# Side-chain swaps in a nanobody against a cupin protein

The target was a cupin type-2 domain-containing protein, and the binder was a nanobody (VHH).

Target sequence: MRDFPEFMKSSLNRISSKEQNTKDIEGYFYNGADGSQMAFWTCHSDRISKKHTHEFVEYMVCVSGQYTVIMNDKEYVLNPGDEILIPKGTEQWGKCIAGTRTIHAFGGKRIHGESES

Starting design: QVQLVESGGGVVQPGRSLRLSCAASGFTLSYANGGWYRQAPGKQRELVARILGIGGTKNYADSVKGRFTISRDNSKNTMYLQMNSLKPEDTAVYYCAAVAFPPGRPLKEYWGQGTQVTVSS

This is the structural model for those sequences.
């Protein structure tokens, strides 16, 4: 199982814990020039995210482990290589097992650069 | 060719100021998350300040809040670190860095060569 490249784990790209819907998760992001974002998350333990919605489309790929997306009262289990598109305005939440890694594409600004403290 | 070049380091007395510059070439700095790190002798490199590409949101290490200011001049493709009220503890080699994806080049963290800042009487 392959880790993300070291450039993705740069402190310059670190997502603040205040901007994450799940505890004990490590995240990094990259900005598109058009205002889109890509984020990489690793769950270090079994976790459940807070319910949330986005004002933009989200596309997600599971890289390792298992991520379950819950939306519209249905569960969508993502194994490595599985993907899902989450429409704009959809209330969602998720479950992951320890070691789960996901890549997300956001059609807008998900990460605002909040300070940890 | 991608390049980050620091300048503005030197030897100064405690309480004085320095301004570091980081001139970038080969990529557009305003699209990149950029920042300043420092490494004192015998210590691990630490992030001192970050400026996000889009939006320009700034973050600082607790040890420099209120004394250091990061900024960027997009017309000069240059990032700055204004260091006020310098203390001996600020003595380190200062590095600028950016995570960038230049045309035809790898997505990675690009680094400057470092500039020495020494705060002593």
């Amino acid at each position: 199982m392959r880790d993300f490249p070291e450039f993705m784990k740069s402190s310059l790209n670190r997502i603040s814990s205040k901007e994450q819907n799940t505890k004990d998760i490590e995240g990094y992001f990259y900005n598109g020039a058009d205002g889109s974002q890509m984020a990489f998350w690793t769950c270090h333990s079994d976790r459940i995210s807070k319910k949330h919605t986005h004002e933009f489309v989200e596309y997600m790929v599971c890289v390792s482990g298992q991520y379950t997306v819950i939306m519209n009262d249905k569960e969508y289990v993502l194994n490595p290589g599985d993907e899902i598109l989450i429409p704009k305005g959809t209330e969602q939440w998720g479950k992951c097992i320890a070691g789960t890694r996901t890549i997300h594409a956001f059609g807008g600004k998900r990460i605002h650069g909040e300070s940890e403290s | 060719q991608v390049q980050l070049v620091e300048s503005g380091g030197g030897v100064v007395q405690p309480g004085r100021s320095l301004r570091l510059s980081c001139a970038a070439s080969g990529f557009t700095l305003s699209y990149a998350n950029g920042g300043w790190y420092r490494q004192a002798p015998g210590k691990q490199r630490e992030l001192v300040a970050r400026i996000l590409g889009i939006g320009g949101t700034k973050n600082y290490a607790d040890s420099v809040k209120g004394r250091f200011t990061i900024s960027r001049d997009n017309s000069k493709n240059t990032m700055y670190l204004q260091m006020n009220s310098l203390k001996p503890e600020d003595t380190a080699v200062y590095y600028c860095a950016a995570v960038a994806f230049p045309p035809g080049r790898p997505l990675k963290e690009y680094w400057g060569q470092g500039t020495q800042v020494t705060v002593s009487s």

All structures and effects on binding were computed predictions, not measurements. Numbering runs sequentially along each chain, not by an antibody scheme, and residues are the binder's unless assigned to the target.

The starting design sat against a loop around target Leu12. Asn33 in CDR1 and Arg50 in CDR2 both lay against that leucine and hydrogen-bonded to the loop's backbone, while framework residues Tyr37 and Leu47 met target Ser11. From CDR3, Val99 touched target Leu12 and Asn13, and Leu107 rested on target Phe7 and Tyr30. Thr57, Asn59 and Lys65 made hydrogen bonds to the target's C-terminal tail.

Each variant was built on and compared with the best design so far, called the parent sequence.

## 1. Gly55 and Arg105

With serine in place of Gly55 and isoleucine in place of Arg105, binding was predicted to stay about the same. Position 55 in CDR2 only grazed target Lys109 before and after, and position 105 in CDR3 had no lasting contact either way. Neither swap was kept.

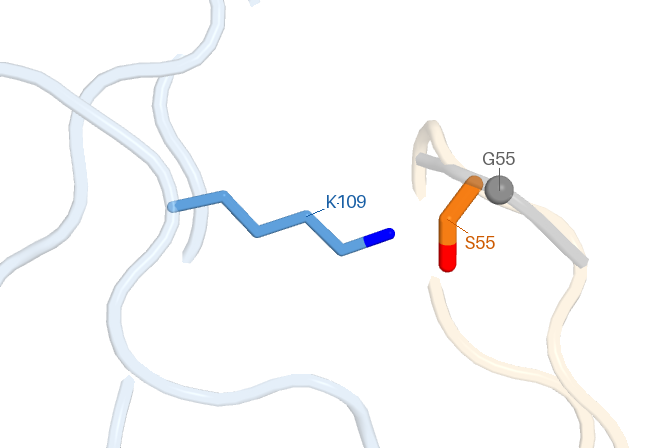
Serine in place of Gly55 near target Lys109, with the old side chain gray, the new one orange and target residues blue. In every panel, a dashed line is a polar contact in that particular model; the text counts only contacts that most of the models share.

## 2. Arg50 and Ile54

In silico, lysine in place of Arg50 and leucine in place of Ile54 left affinity roughly unchanged. Arginine's hydrogen bonds to the backbone of target Leu12 and Arg14 gave way to a lysine bond with the backbone of target Ser11, a residue that Tyr37 no longer touched. Lysine still lay along target Leu12, and Leu54 preserved the contact with target Asn31. Both conservative swaps seemed tolerated, but neither was carried forward.

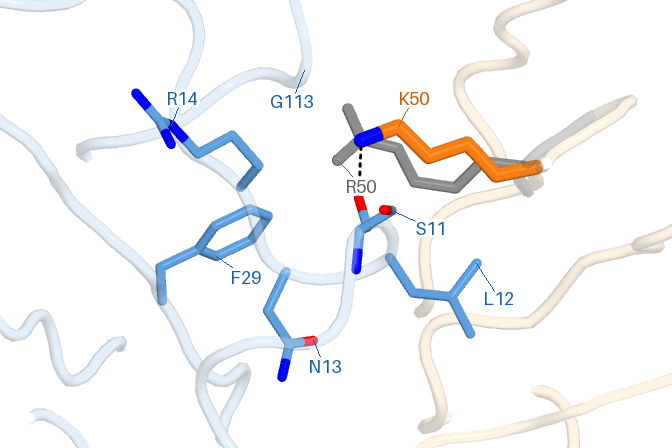
Lysine in place of Arg50, with target Ser11, Leu12 and Arg14.

## 3. Gly35

The binder was given tryptophan in place of Gly35, and what followed was a large predicted impairment of binding. This CDR1 glycine had just brushed target Leu12, and the variant could not be placed reliably on the target. A bulky indole probably had no room beside that leucine. The parent sequence stood.

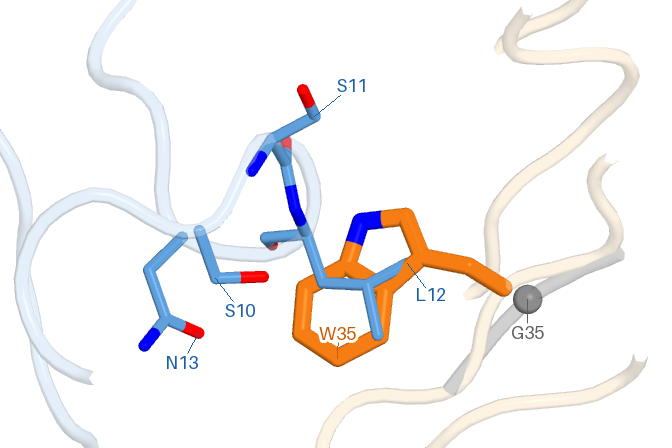
Tryptophan in place of Gly35, laid onto the parent sequence's pose beside target Ser10 through Asn13.

## 4. Ala97

If tyrosine stood in place of Ala97, binding was expected to weaken sharply. The alanine, at the base of CDR3, had also been in faint contact with target Leu12. No dependable complex emerged, so crowding by the aromatic ring was only an inference. Alanine stayed.

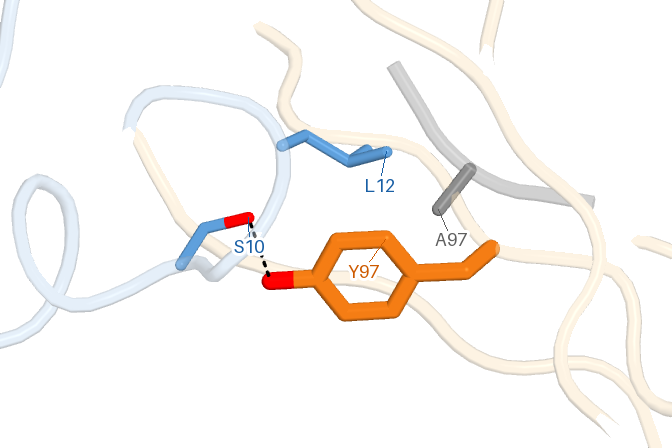
Tyrosine in place of Ala97, with target Ser10 and Leu12.

## 5. Tyr31 and Arg50

Alanine in place of Tyr31, together with proline in place of Arg50, greatly lowered computed affinity. Tyr31 in CDR1 had leaned on target Ala33, and Arg50 had held the target loop's backbone. Proline cannot donate those hydrogen bonds and can distort a strand, but the variant's position was uncertain and the two effects could not be separated. Both swaps were dropped.

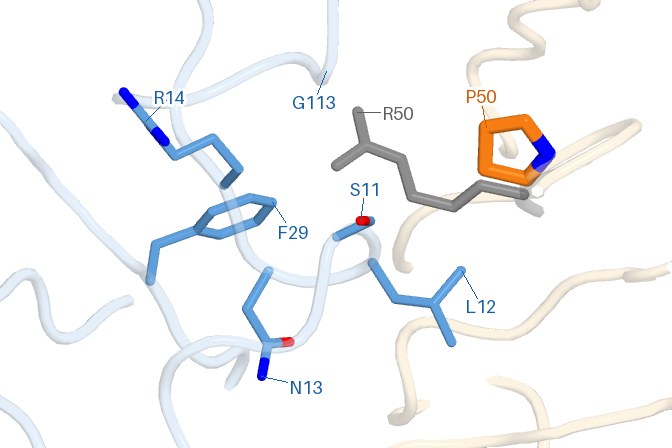
Proline in place of Arg50, with target Ser11 through Arg14.

## 6. Asn33 and Gly55

The binder received isoleucine in place of Asn33 and aspartate in place of Gly55. The predicted result was much weaker binding, without a trustworthy pose. Asn33 had hydrogen-bonded to target Asn13, Asn31 and the Leu12 backbone, which a hydrocarbon side chain cannot do. That loss was a plausible cause, although the new charge at 55 may have contributed. Neither swap was retained.

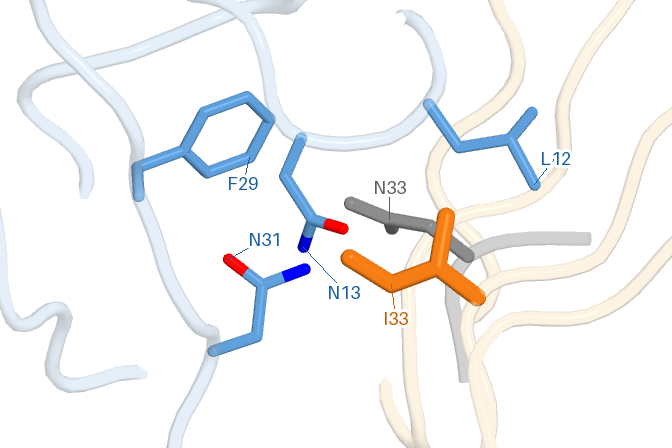
Isoleucine in place of Asn33, with target Leu12, Asn13 and Asn31.

## 7. Thr57 and Lys58

With aspartate in place of Thr57 and threonine in place of Lys58, both in CDR2, binding was predicted to improve. Thr57 had bonded to the backbone of target His112 and touched target Gly113. Asp57 formed a salt bridge with target Lys109, bonded to the backbone of target Gly113, and nestled against target His112 and Glu116, despite the latter's like charge. Lys58 had made no lasting contact, whereas Thr58 paired backbone to backbone with target Glu114 and Ser115.

Nearby, Arg50 and Asn59 gained hydrogen bonds to target Ser16, Asn59 let go of target Gly113, and Lys65 traded its bond to target Ser117 for a salt bridge with target Glu114. The pair appeared to secure the tail, though this variant could not divide the credit. Both swaps entered the parent sequence.

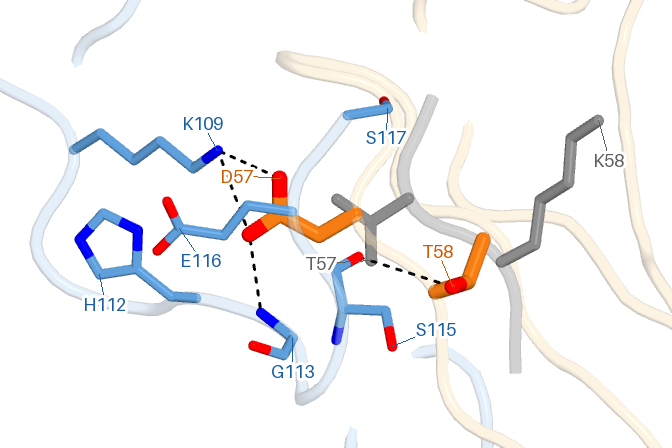
Aspartate in place of Thr57 and threonine in place of Lys58, with target Lys109, His112, Gly113, Ser115 and Glu116.

## 8. Arg50 and Gly55

In silico, isoleucine in place of Arg50 and asparagine in place of Gly55 cut affinity steeply, and the complex became uncertain. Gly55 had only skimmed target Lys109 and Ser117, while Arg50 had bonded to target Leu12, Arg14 and Ser16. Losing arginine's donors seemed the likelier cause, but was not isolated here. The parent sequence was unchanged.

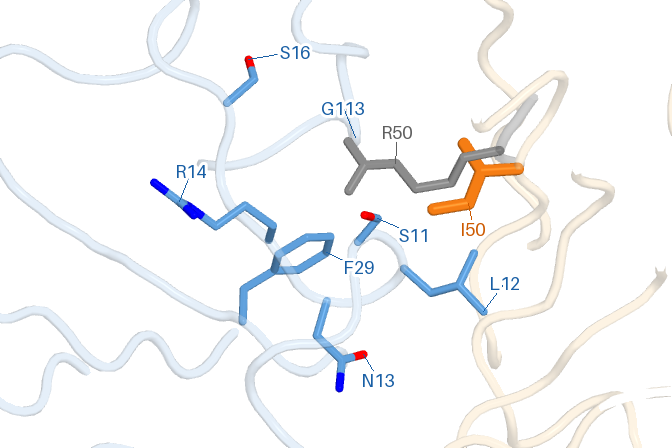
Isoleucine in place of Arg50, with target Leu12, Arg14 and Ser16.

## 9. Arg50

The sole change was leucine in place of Arg50, and a severe loss of predicted binding followed. No reliable arrangement was found. Leucine could in principle cover target Leu12, but could not replace the hydrogen bonds to that loop, suggesting that hydrophobic contact alone was insufficient. Arginine stayed.

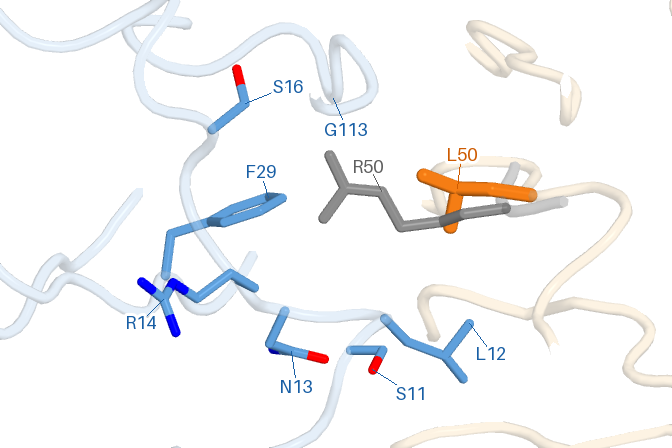
Leucine in place of Arg50, with target Leu12, Arg14 and Ser16.

## 10. Val99

If methionine stood in place of Val99, binding was expected to strengthen. The CDR3 valine had touched target Leu12, Asn13 and Tyr30. Methionine kept those contacts and reached target Ser10, against which Glu109 now also settled, while Asn59 lost its bond to target Ser16. The longer, flexible side chain probably filled the space along the loop more fully than branched valine. Met99 joined the parent sequence.

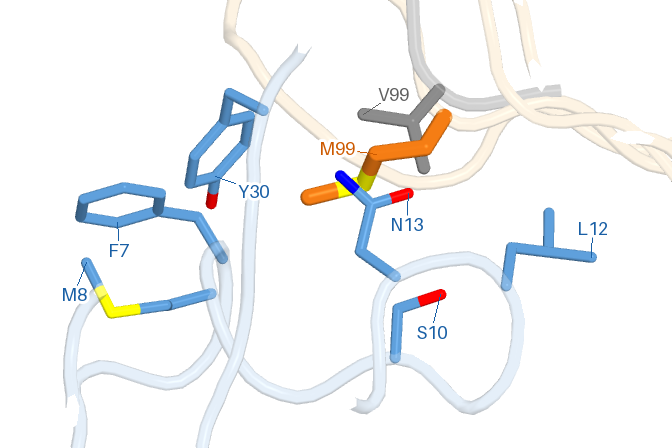
Methionine in place of Val99, with target Ser10, Leu12, Asn13 and Tyr30.

## 11. Asp57

Glycine in place of Asp57 lowered modelled affinity. The salt bridge to target Lys109 and the bond to target Gly113 disappeared, leaving only glancing contacts with the tail. Gly56 also lost its backbone bond to target Ser117, and a new one from Ile54 to target Lys109 apparently did not compensate. This single swap indicated that Asp57 mattered in its own right, and aspartate was retained.

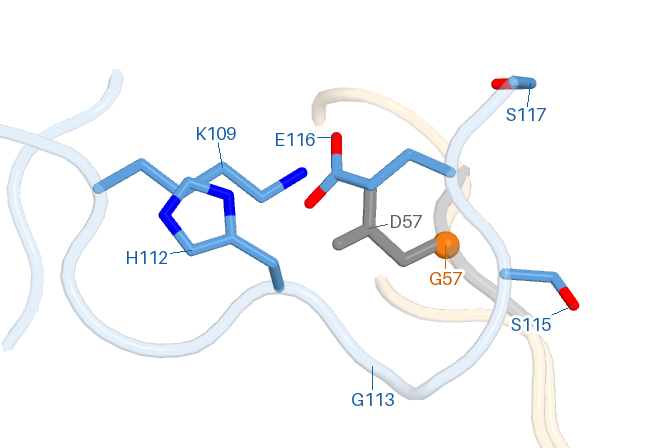
Glycine in place of Asp57, with target Lys109, His112, Gly113 and Glu116.

## 12. Leu107

The binder took asparagine in place of Leu107, and the predicted consequence was weaker binding. Leucine had spanned target Phe7, in a helix, and target Tyr30, in a strand, but asparagine reached only the former. Phe101 picked up contact with target Tyr30 and the tail gained hydrogen bonds, while Glu109 lost its packing against target Ser10. A polar amide probably suited this aromatic patch less well. Leucine stayed.

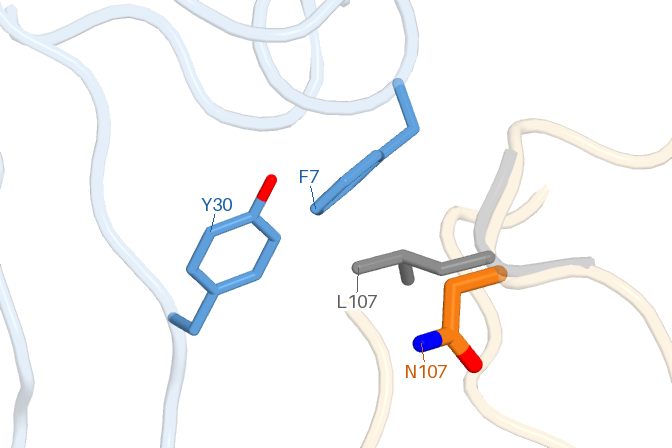
Asparagine in place of Leu107, with target Phe7 and Tyr30.

## 13. Gly35 and Asn59

With alanine in place of Gly35 and leucine in place of Asn59, binding was predicted to weaken greatly. Gly35 had lightly touched target Leu12, and Asn59 in CDR2 had brushed target Ser16, Gly113 and Glu114. These faint contacts did not explain so large a loss, and the variant had no dependable pose. Crowding at 35 or lost polarity at 59 were both possible. Neither swap was kept.

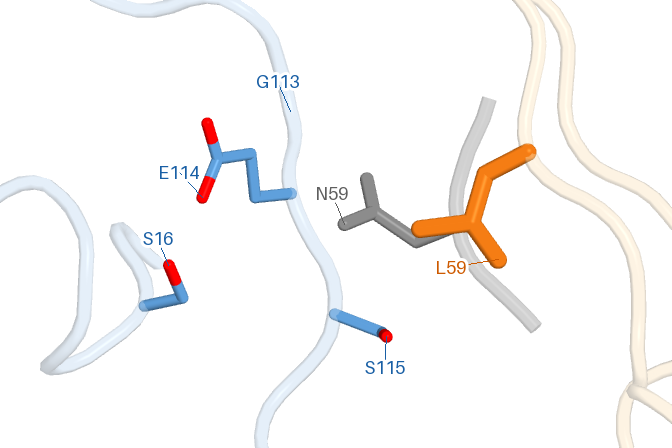
Leucine in place of Asn59, with target Ser16, Gly113 and Glu114.

## 14. Leu52 and Asp57

In silico, phenylalanine in place of Leu52 and glycine in place of Asp57 reduced affinity. The CDR2 ring kept leucine's contacts with target Phe29 and His112 and added target Ile111 and Gly113. However, the salt bridge at 57 vanished, as did tail hydrogen bonds from Gly56 and Thr58. Glycine alone had already been harmful, and the extra packing evidently did not rescue it. The parent sequence stood.

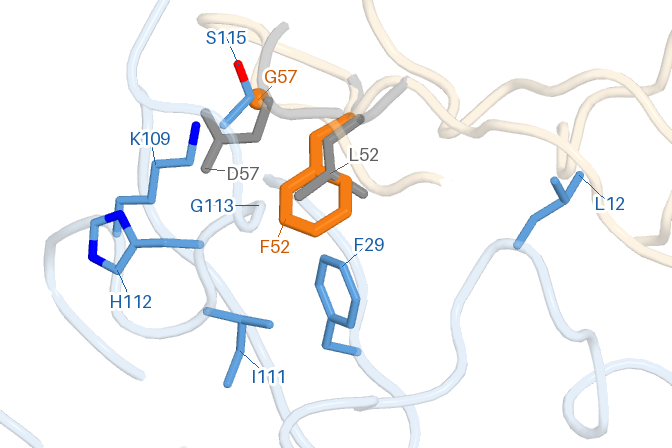
Phenylalanine in place of Leu52 and glycine in place of Asp57, with target Phe29, Lys109, Ile111 and His112.

## 15. Asn33 and Gly34

CDR1 was given histidine in place of Asn33 and methionine in place of Gly34. Predicted binding fell a long way, and the binder's placement became unreliable. Histidine may have fitted poorly into asparagine's hydrogen-bond network with target Leu12, Asn13 and Asn31, or methionine may have been too large where glycine had grazed target Leu12. Both were discarded.

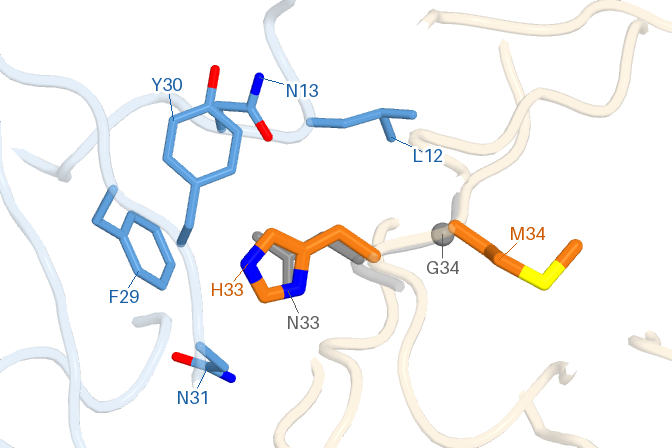
Histidine in place of Asn33 and methionine in place of Gly34, with target Leu12, Asn13 and Asn31.

## 16. Arg50

If histidine stood in place of Arg50, binding was expected to be far weaker. Arginine had bonded to target Ser16 and the backbone of target Ser11, Leu12 and Arg14, whereas the variant gave no convincing complex. Histidine is shorter and mostly neutral. Since only lysine had been tolerated here, the site seemed to need both reach and positive charge. Arginine remained.

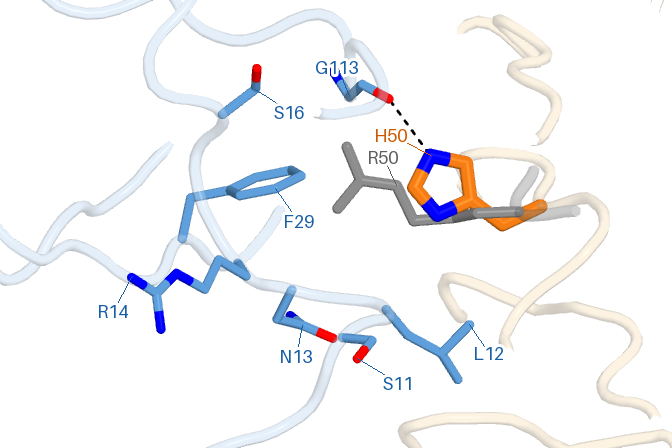
Histidine in place of Arg50, with target Ser11, Leu12, Arg14 and Ser16.

## 17. Gly55

Serine in place of Gly55 raised computed affinity. Where glycine had skimmed target Lys109 and Ser117, serine rested against the former and made a backbone hydrogen bond to the latter. Asp57 also gained a bond to the backbone of target Ser117, while Gly56 and Thr58 gave up bonds to the tail.

The same swap had brought no gain in variant 1. Perhaps Asp57 and Thr58 had since positioned the tail within reach, although the accompanying swap at 105 could also have masked a benefit. Ser55 was carried forward.

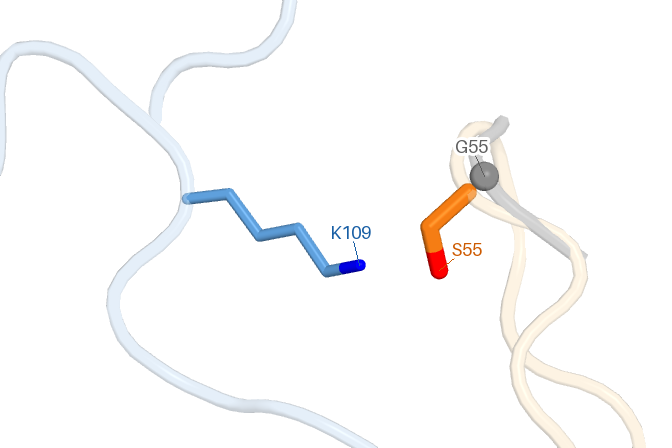
Serine in place of Gly55, with target Lys109.

## 18. Gly34

The binder received serine in place of Gly34, with essentially no net effect on predicted binding. Like glycine, serine made only marginal contact with target Leu12. A small side chain seemed to fit without adding anything, and the swap was not kept.

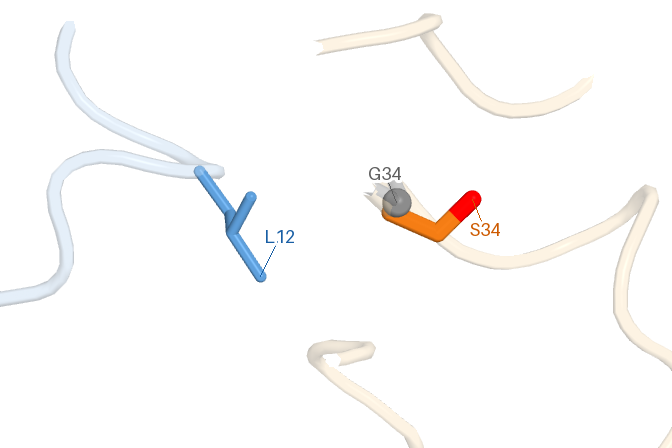
Serine in place of Gly34, with target Leu12.

## 19. Asp57

With arginine in place of Asp57, binding was predicted to weaken drastically. The salt bridge and tail packing gave way to just a bond to the backbone of target His112. Asn59 regained its bond to target Gly113, but Asn33 lost packing against target Asn13, and Arg50 lost its bonds to target Ser11 and Ser16. A long, positive side chain near target Lys109 probably unsettled the tail and the neighbouring loop. Aspartate stayed.

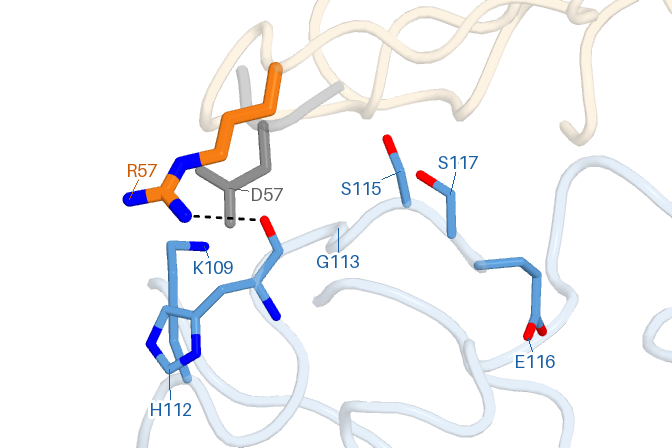
Arginine in place of Asp57, with target Lys109, His112, Gly113 and Glu116.

## The final design and the target's preferences

The best design overall carried Ser55, Asp57, Thr58 and Met99. Its predicted binding was far better than the starting design's, and its interface was modelled with confidence.

Final design: QVQLVESGGGVVQPGRSLRLSCAASGFTLSYANGGWYRQAPGKQRELVARILGISGDTNYADSVKGRFTISRDNSKNTMYLQMNSLKPEDTAVYYCAAMAFPPGRPLKEYWGQGTQVTVSS

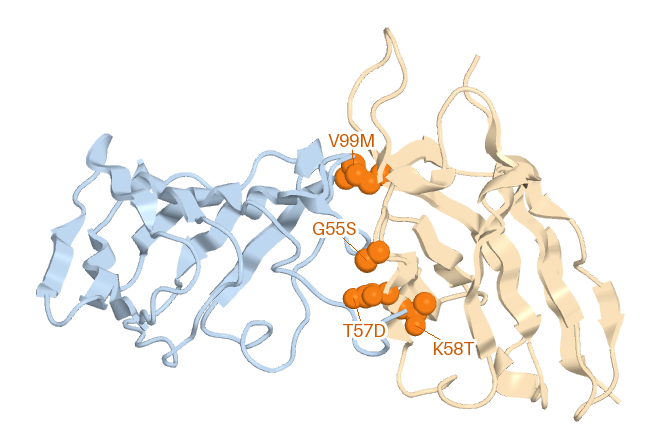
The whole final complex, with the target pale blue, the binder pale orange and side chains that differ from the start as orange spheres.

Around target Leu12, the predictions favored a long, positive hydrogen-bond donor at binder position 50, either arginine or lysine, and flexible methionine at 99. They also supported asparagine at 33, although it was only replaced in paired swaps. Along the target's tail, they favored aspartate at 57 facing target Lys109, accompanied by serine at 55 and by threonine at 58, whose separate contribution was untested. Over target Phe7 and Tyr30, hydrophobic leucine was preferred at 107.

The predictions argued for keeping positions 34, 35 and 97 small, and for avoiding shorter, uncharged residues at 50, a polar amide at 107, and glycine or a reversed charge at 57.